A tryptophan on a beta strand is the landmark of this site on a pyridoxamine 5'-phosphate oxidase-related FMN-binding protein from Spirochaetales. Positively charged side chains lie nearby, and a helix offers a hydrophobic patch. The binder is a 94-residue helical miniprotein. Every structure and outcome here, however plausible, is computed rather than measured.

The target: MESAEFIGKIERLISASKVGLLTTVDAEGYPHNRWMTPTMIKDRPNFIYAITAPNSRKAEQIRNHSQVEWTFQSTVLNEVISVKGRAVLVGDPELKSEVMEAIGPHLQIFWKVNEDSRNVVVIETEIEAVSCFYPMKNERFYREVK

The starting binder: GEEEEEEAEEEVVRLMRELQRIVSSSSSSGSSSSATREEIRAVMRAIVRALEIIYGGDPEKVALHLAFINQIVDEEVVNEEVSLFAARAAARSQ

The two are predicted to dock like this:
Amino acid sequence: MESAEFIGKIERLISASKVGLLTTVDAEGYPHNRWMTPTMIKDRPNFIYAITAPNSRKAEQIRNHSQVEWTFQSTVLNEVISVKGRAVLVGDPELKSEVMEAIGPHLQIFWKVNEDSRNVVVIETEIEAVSCFYPMKNERFYREVK
Amino acid sequence: GEEEEEEAEEEVVRLMRELQRIVSSSSSSGSSSSATREEIRAVMRAIVRALEIIYGGDPEKVALHLAFINQIVDEEVVNEEVSLFAARAAARSQ
Repeated sequence: MESAEFIGKIERLISASKVGLLTTVDAEGYPHNRWMTPTMIKDRPNFIYAITAPNSRKAEQIRNHSQVEWTFQSTVLNEVISVKGRAVLVGDPELKSEVMEAIGPHLQIFWKVNEDSRNVVVIETEIEAVSCFYPMKNERFYREVK
Repeated sequence: GEEEEEEAEEEVVRLMRELQRIVSSSSSSGSSSSATREEIRAVMRAIVRALEIIYGGDPEKVALHLAFINQIVDEEVVNEEVSLFAARAAARSQ
């Protein structure tokens, strides 16, 4: 299975559910996870994008430990994709706007709450490896993205 | 219908601001008390109820909005409530 096929699977799961699980690591080496609303940008296929508050625990953890994992799954767990990646926090206004546009159509109510988008930063995760598991078929695939 | 949805949208805005205030106060102290955690849980459950009014029982839209809250408010109790909703939604899709 080629890297482009793995990227396509991530894109399809994100498009279907809009939700993924992000795992970060704290200073003591313990994992923390939470549901997120990731997106992908067509011109940047090897990256997963999300937003967060710059002072959040996940932002602090990423600043101190860039290795993260994203997990995507179908609602019936017939497809589970794990992404090993390296995350950075990006403040670039153009990227922030592009990411928020990609996420924003589904979050209209929060534009009323968050009148000042300056209080967010972008999480940019570079995909380093992808694992796909199909429990009903007992099939497992793994690929380093290079 | 439409009036009820508009009231629920206003309620989400109010509750989200309240949630941000509670979490900010807790963070400045460096830890959450059990009373603060219960207050956050109550606010989150009220948000879920309001979102369910707005989106007519579309669990994918509700889950999406809850996951967005996790992006902005980084508190373990918030994440617990989001995970509970996602698990219930997954169970119902069986």

That tryptophan is W35. The binder's third helix runs from the target's L107 and F110 toward it, while the first helix covers target I109, K112 and V113. The loop after the third helix meets target R57 and K58. Each trial makes one or more substitutions in the template, the best binder so far.

Trial 1 tests E76P, and predicted binding comes out better than the template's. At the start of the fourth helix, the glutamate only grazes target R57. Proline rests against it, and binder E75 gains a salt bridge to the same arginine, perhaps because the rigid ring steadies the adjoining loop. E76P is carried forward.

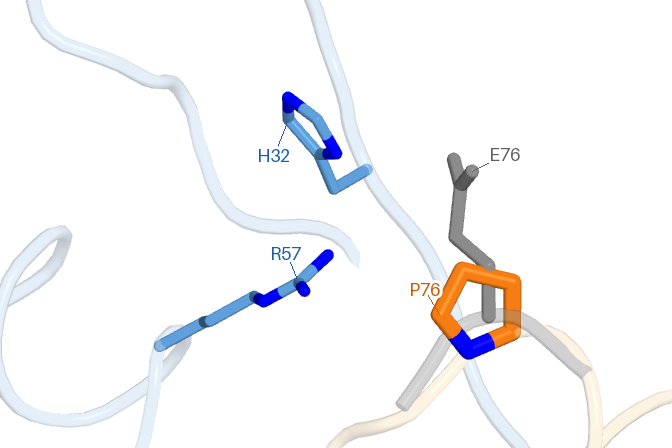
E76P beside target H32 and R57, with the old side chain in gray, the new one in orange and target residues in blue. Only one of the repeated predictions is pictured each time, with dashes for its possible hydrogen bonds; some don't hold up in repeat predictions, and the text doesn't count them.

In trial 2, A67P with E75L likely loses to the template on predicted binding. In the third helix, proline adds target W35 and M36 to alanine's contact with V19, while leucine gives up the loop's salt bridge to target R57. Either helix strain or the missing charge could be responsible.

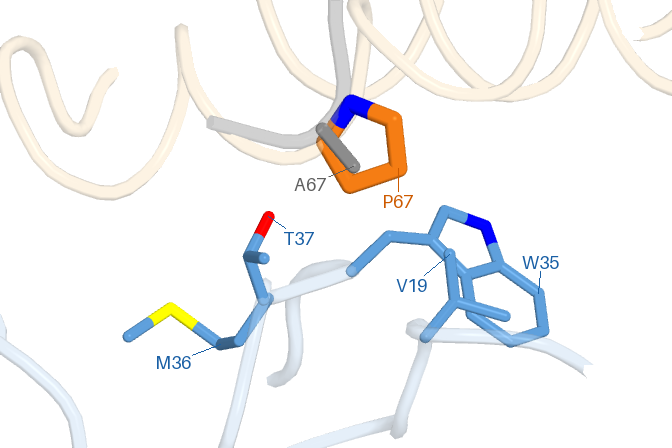
A67P with target V19, W35, M36 and T37.

Trial 3 pairs H65Q with E75K, and the modelled interface is likely worse. The third-helix glutamine keeps histidine's hydrogen bond to the backbone of target H106 but loses contact with F110. Lysine forfeits the salt bridge and puts a positive charge near target R57. The two effects cannot be separated.

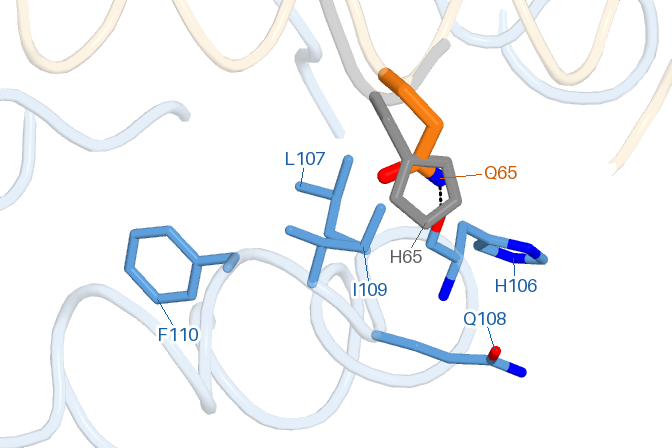
H65Q with target residues H106 through F110.

In trial 4, L51Y has a roughly neutral influence on predicted binding, so the template stays. Tyrosine reaches from the second helix to lie against target I109, which leucine only brushes. However, binder Y55 loses that same partner, and binder V12 and M16 lose target F110, suggesting an even trade.

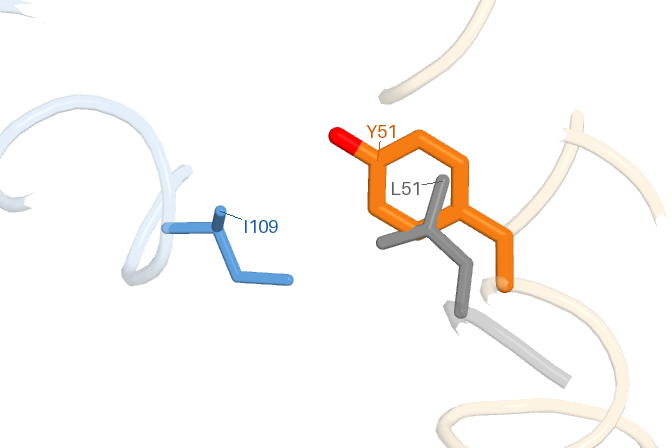
L51Y with target I109.

With V13I in trial 5, modelled binding appears essentially unaffected, and the substitution is set aside. Both side chains sit against target K112 and V113 from the first helix, so the extra carbon finds no new partner.

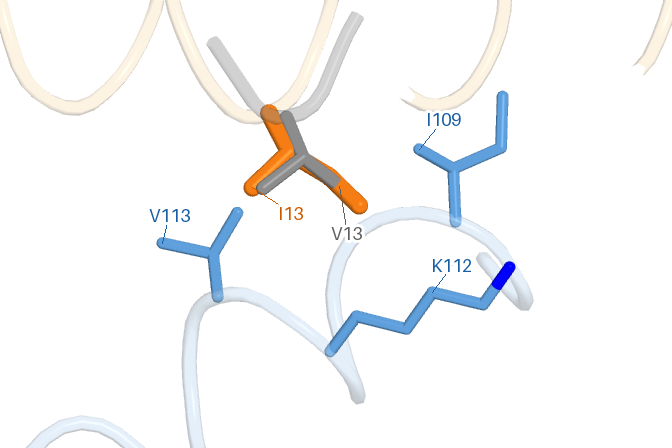
V13I with target I109, K112 and V113.

As I read the prediction for trial 6, R17Y is a large loss for binding. The first-helix arginine only skims target K112 and V113, yet the tyrosine variant cannot be placed reliably on the target. Such light contacts do not explain the drop.

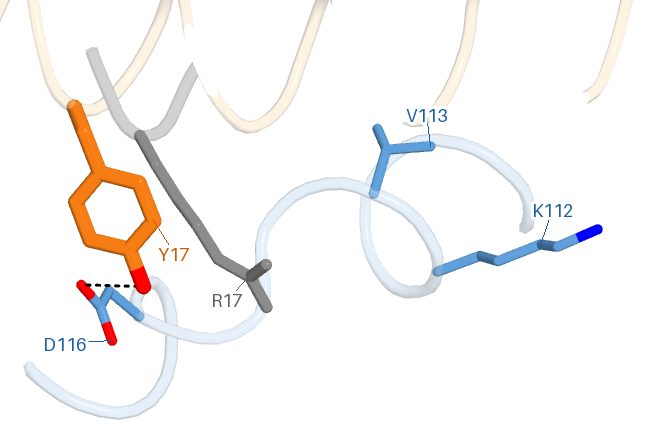
R17Y with target K112, V113 and D116.

Trial 7 combines Q71F and D74S, and predicted binding is judged far worse. In the template, third-helix Q71 hydrogen-bonds to target T37, and loop residue D74 forms a salt bridge with target R34. The variant has no dependable pose. Removing both polar anchors is a plausible cause, though neither is tested alone.

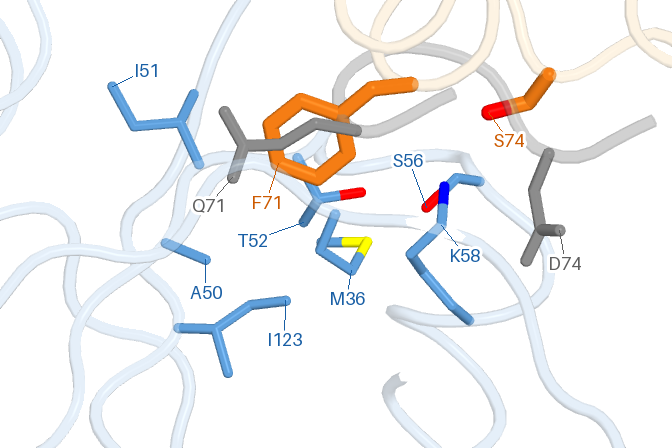
Q71F and D74S with target residues including M36, I51, T52 and K58.

In trial 8, N79Q is expected to lose to the template on binding. This fourth-helix position still touches target R34, but its hydrogen bond to the W35 backbone disappears, as does binder E75's salt bridge. The longer side chain may fit the space poorly.

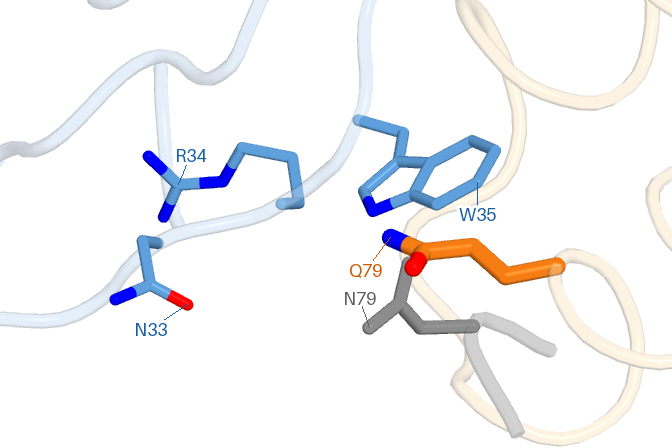
N79Q with target N33, R34 and W35.

For N70L in trial 9, the computed interface is likely worse than the template's. The third-helix asparagine bonds through its backbone to target K58, and the leucine variant yields no trustworthy pose. Leucine has the same backbone, so that contact alone does not explain the result.

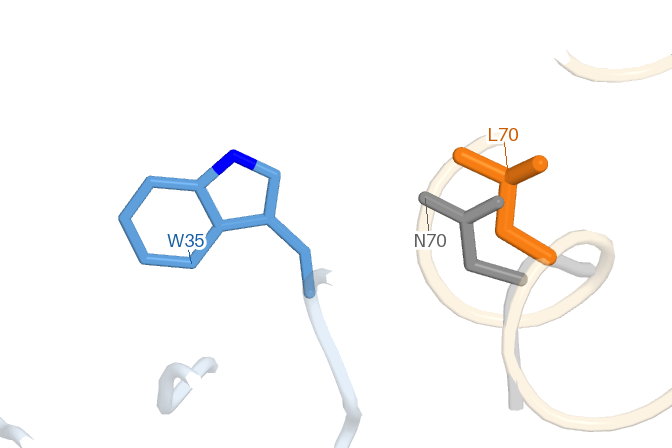
N70L with target W35.

In trial 10, V13I with I72F is predicted to favor binding. Binder position 13 keeps its partners. In the third helix, I72 touches target I51, whereas phenylalanine reaches target F110 and V120, although binder Q71 loses its bonds to target T37. Since V13I alone ties, the gain probably comes from the larger ring filling hydrophobic space. Both substitutions join the template.

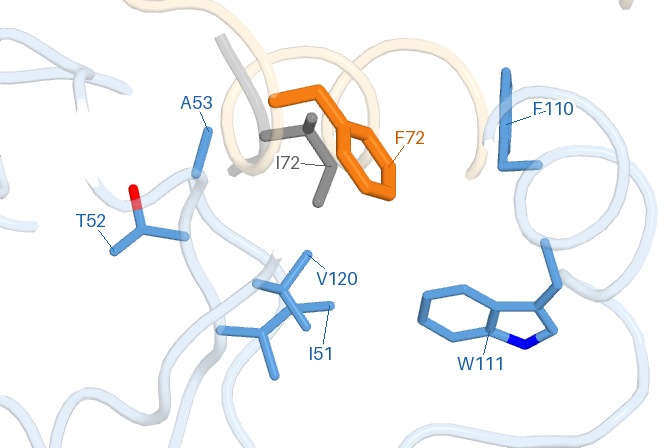
I72F with target I51, T52, A53, F110, W111 and V120.

With N79T in trial 11, modelled binding appears enhanced. Like glutamine, threonine keeps target R34 and drops the bond to the W35 backbone, so that bond seems dispensable. This time binder A67 and N70 settle against target W35, and binder Q71 regains its bond to the target's T37 backbone. A compact side chain may let the binder sit closer. N79T is kept.

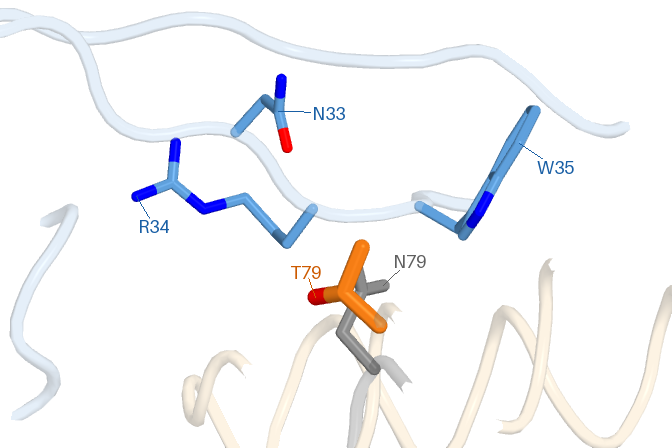
N79T with target N33, R34 and W35.

Trial 12 brings E9D with D74N, which I read as a large predicted loss for binding. In the template, first-helix E9 forms a salt bridge with target K112, and binder D74 pairs with target R34 and K58. The variant's placement is uncertain, but shortening one acid and neutralizing the other could weaken both attachments.

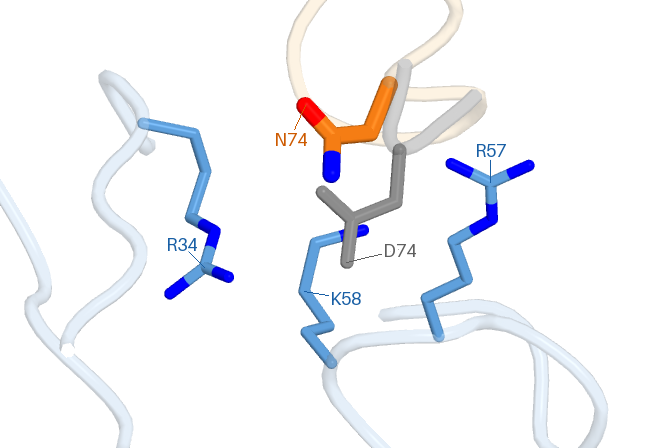
D74N with target R34, R57 and K58.

Trial 13 compares S93Q with the template, and computed binding is far worse. Neither side chain, near the end of the fourth helix, makes lasting contact with the target. The interface offers no clear explanation.

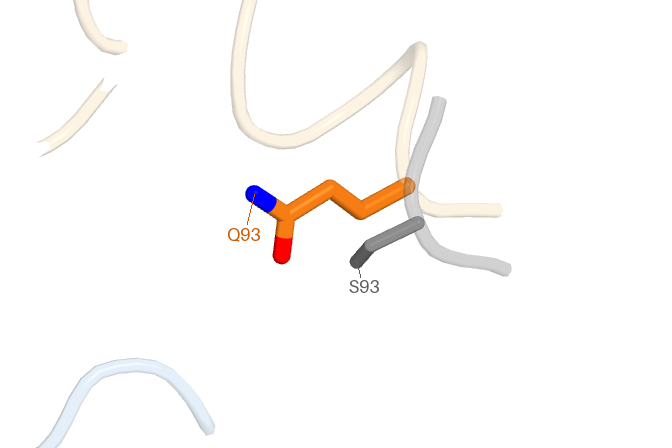
S93Q, with no target residue close enough to draw.

In trial 14, I54N with A67S likely loses on predicted binding. Second-helix position 54 hardly reaches target I109 either way, and serine keeps alanine's contacts with target V19 and W35. The contacts say little, though both substitutions add polarity near hydrophobic surfaces, which may be costly.

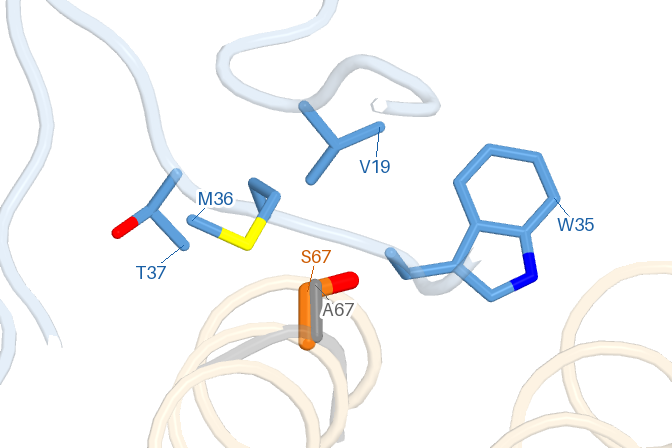
A67S with target V19, W35, M36 and T37.

For E9Y with Q71M in trial 15, the modelled interface is likely far worse. Tyrosine touches target I109 and K112 but cannot form glutamate's salt bridge. Methionine keeps the backbone's bonds to target T52 and K58 but loses glutamine's hydrogen bonds to T37. Packing seems a poor replacement for polar pairing, though either substitution could dominate.

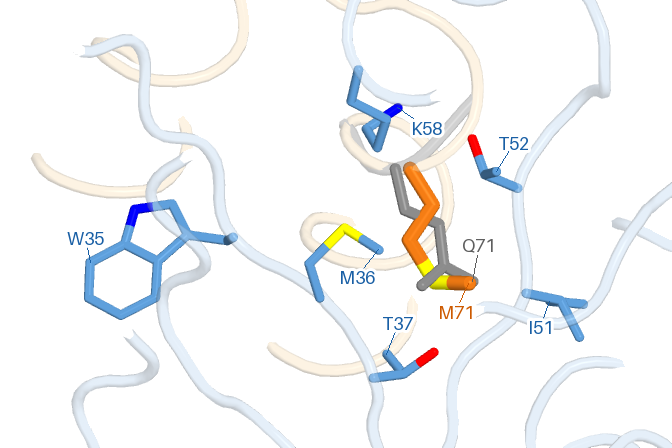
Q71M with target W35, M36, T37, I51, T52 and K58.

In trial 16, F68I has about a neutral effect on predicted binding, and the template is unchanged. Isoleucine still covers target L107 and F110 from the third helix, exchanging W111 for H106. Hydrophobic character may matter more here than an aromatic ring.

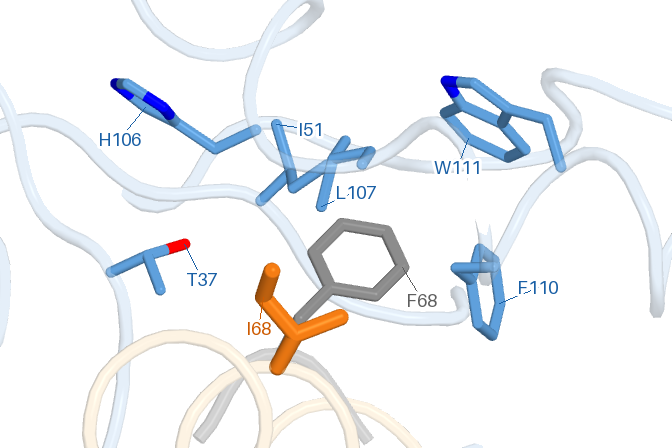
F68I with target residues including H106, L107, F110 and W111.

The best design overall carries V13I, I72F, E76P and N79T, and is predicted to bind far better than the starting binder.

Its sequence: GEEEEEEAEEEVIRLMRELQRIVSSSSSSGSSSSATREEIRAVMRAIVRALEIIYGGDPEKVALHLAFINQFVDEPVVTEEVSLFAARAAARSQ

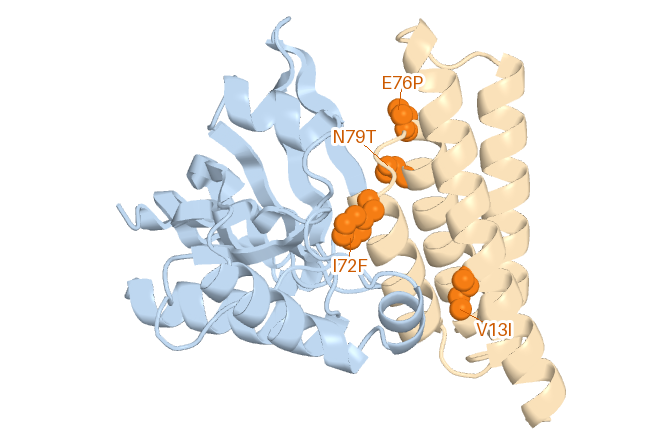
The final complex, with the target in pale blue, the binder in pale orange and side chains that differ from the start as orange spheres.

For this target, the predictions favor a helix that combines hydrophobic packing with a polar anchor. Binder position 68 takes phenylalanine or isoleucine against target L107 and F110, while a ring at 72 ends up against target I51, T52, A53 and V120. Binder A67 and N70 lie on target W35, and binder Q71 hydrogen-bonds to target T37.

Around that core, they favor acids facing the target's positive charges: binder E9 for K112, D74 for R34 and K58, and E75 for R57. On the binder's fourth helix, proline suits position 76 and compact threonine suits 79. They disfavor glutamine at 79, leucine at 70 and, for unclear reasons, R17Y and S93Q. Every variant that replaces one of the three acids, H65, A67 or Q71 also fares worse, though always as part of a pair, so the cautious choice is to keep them.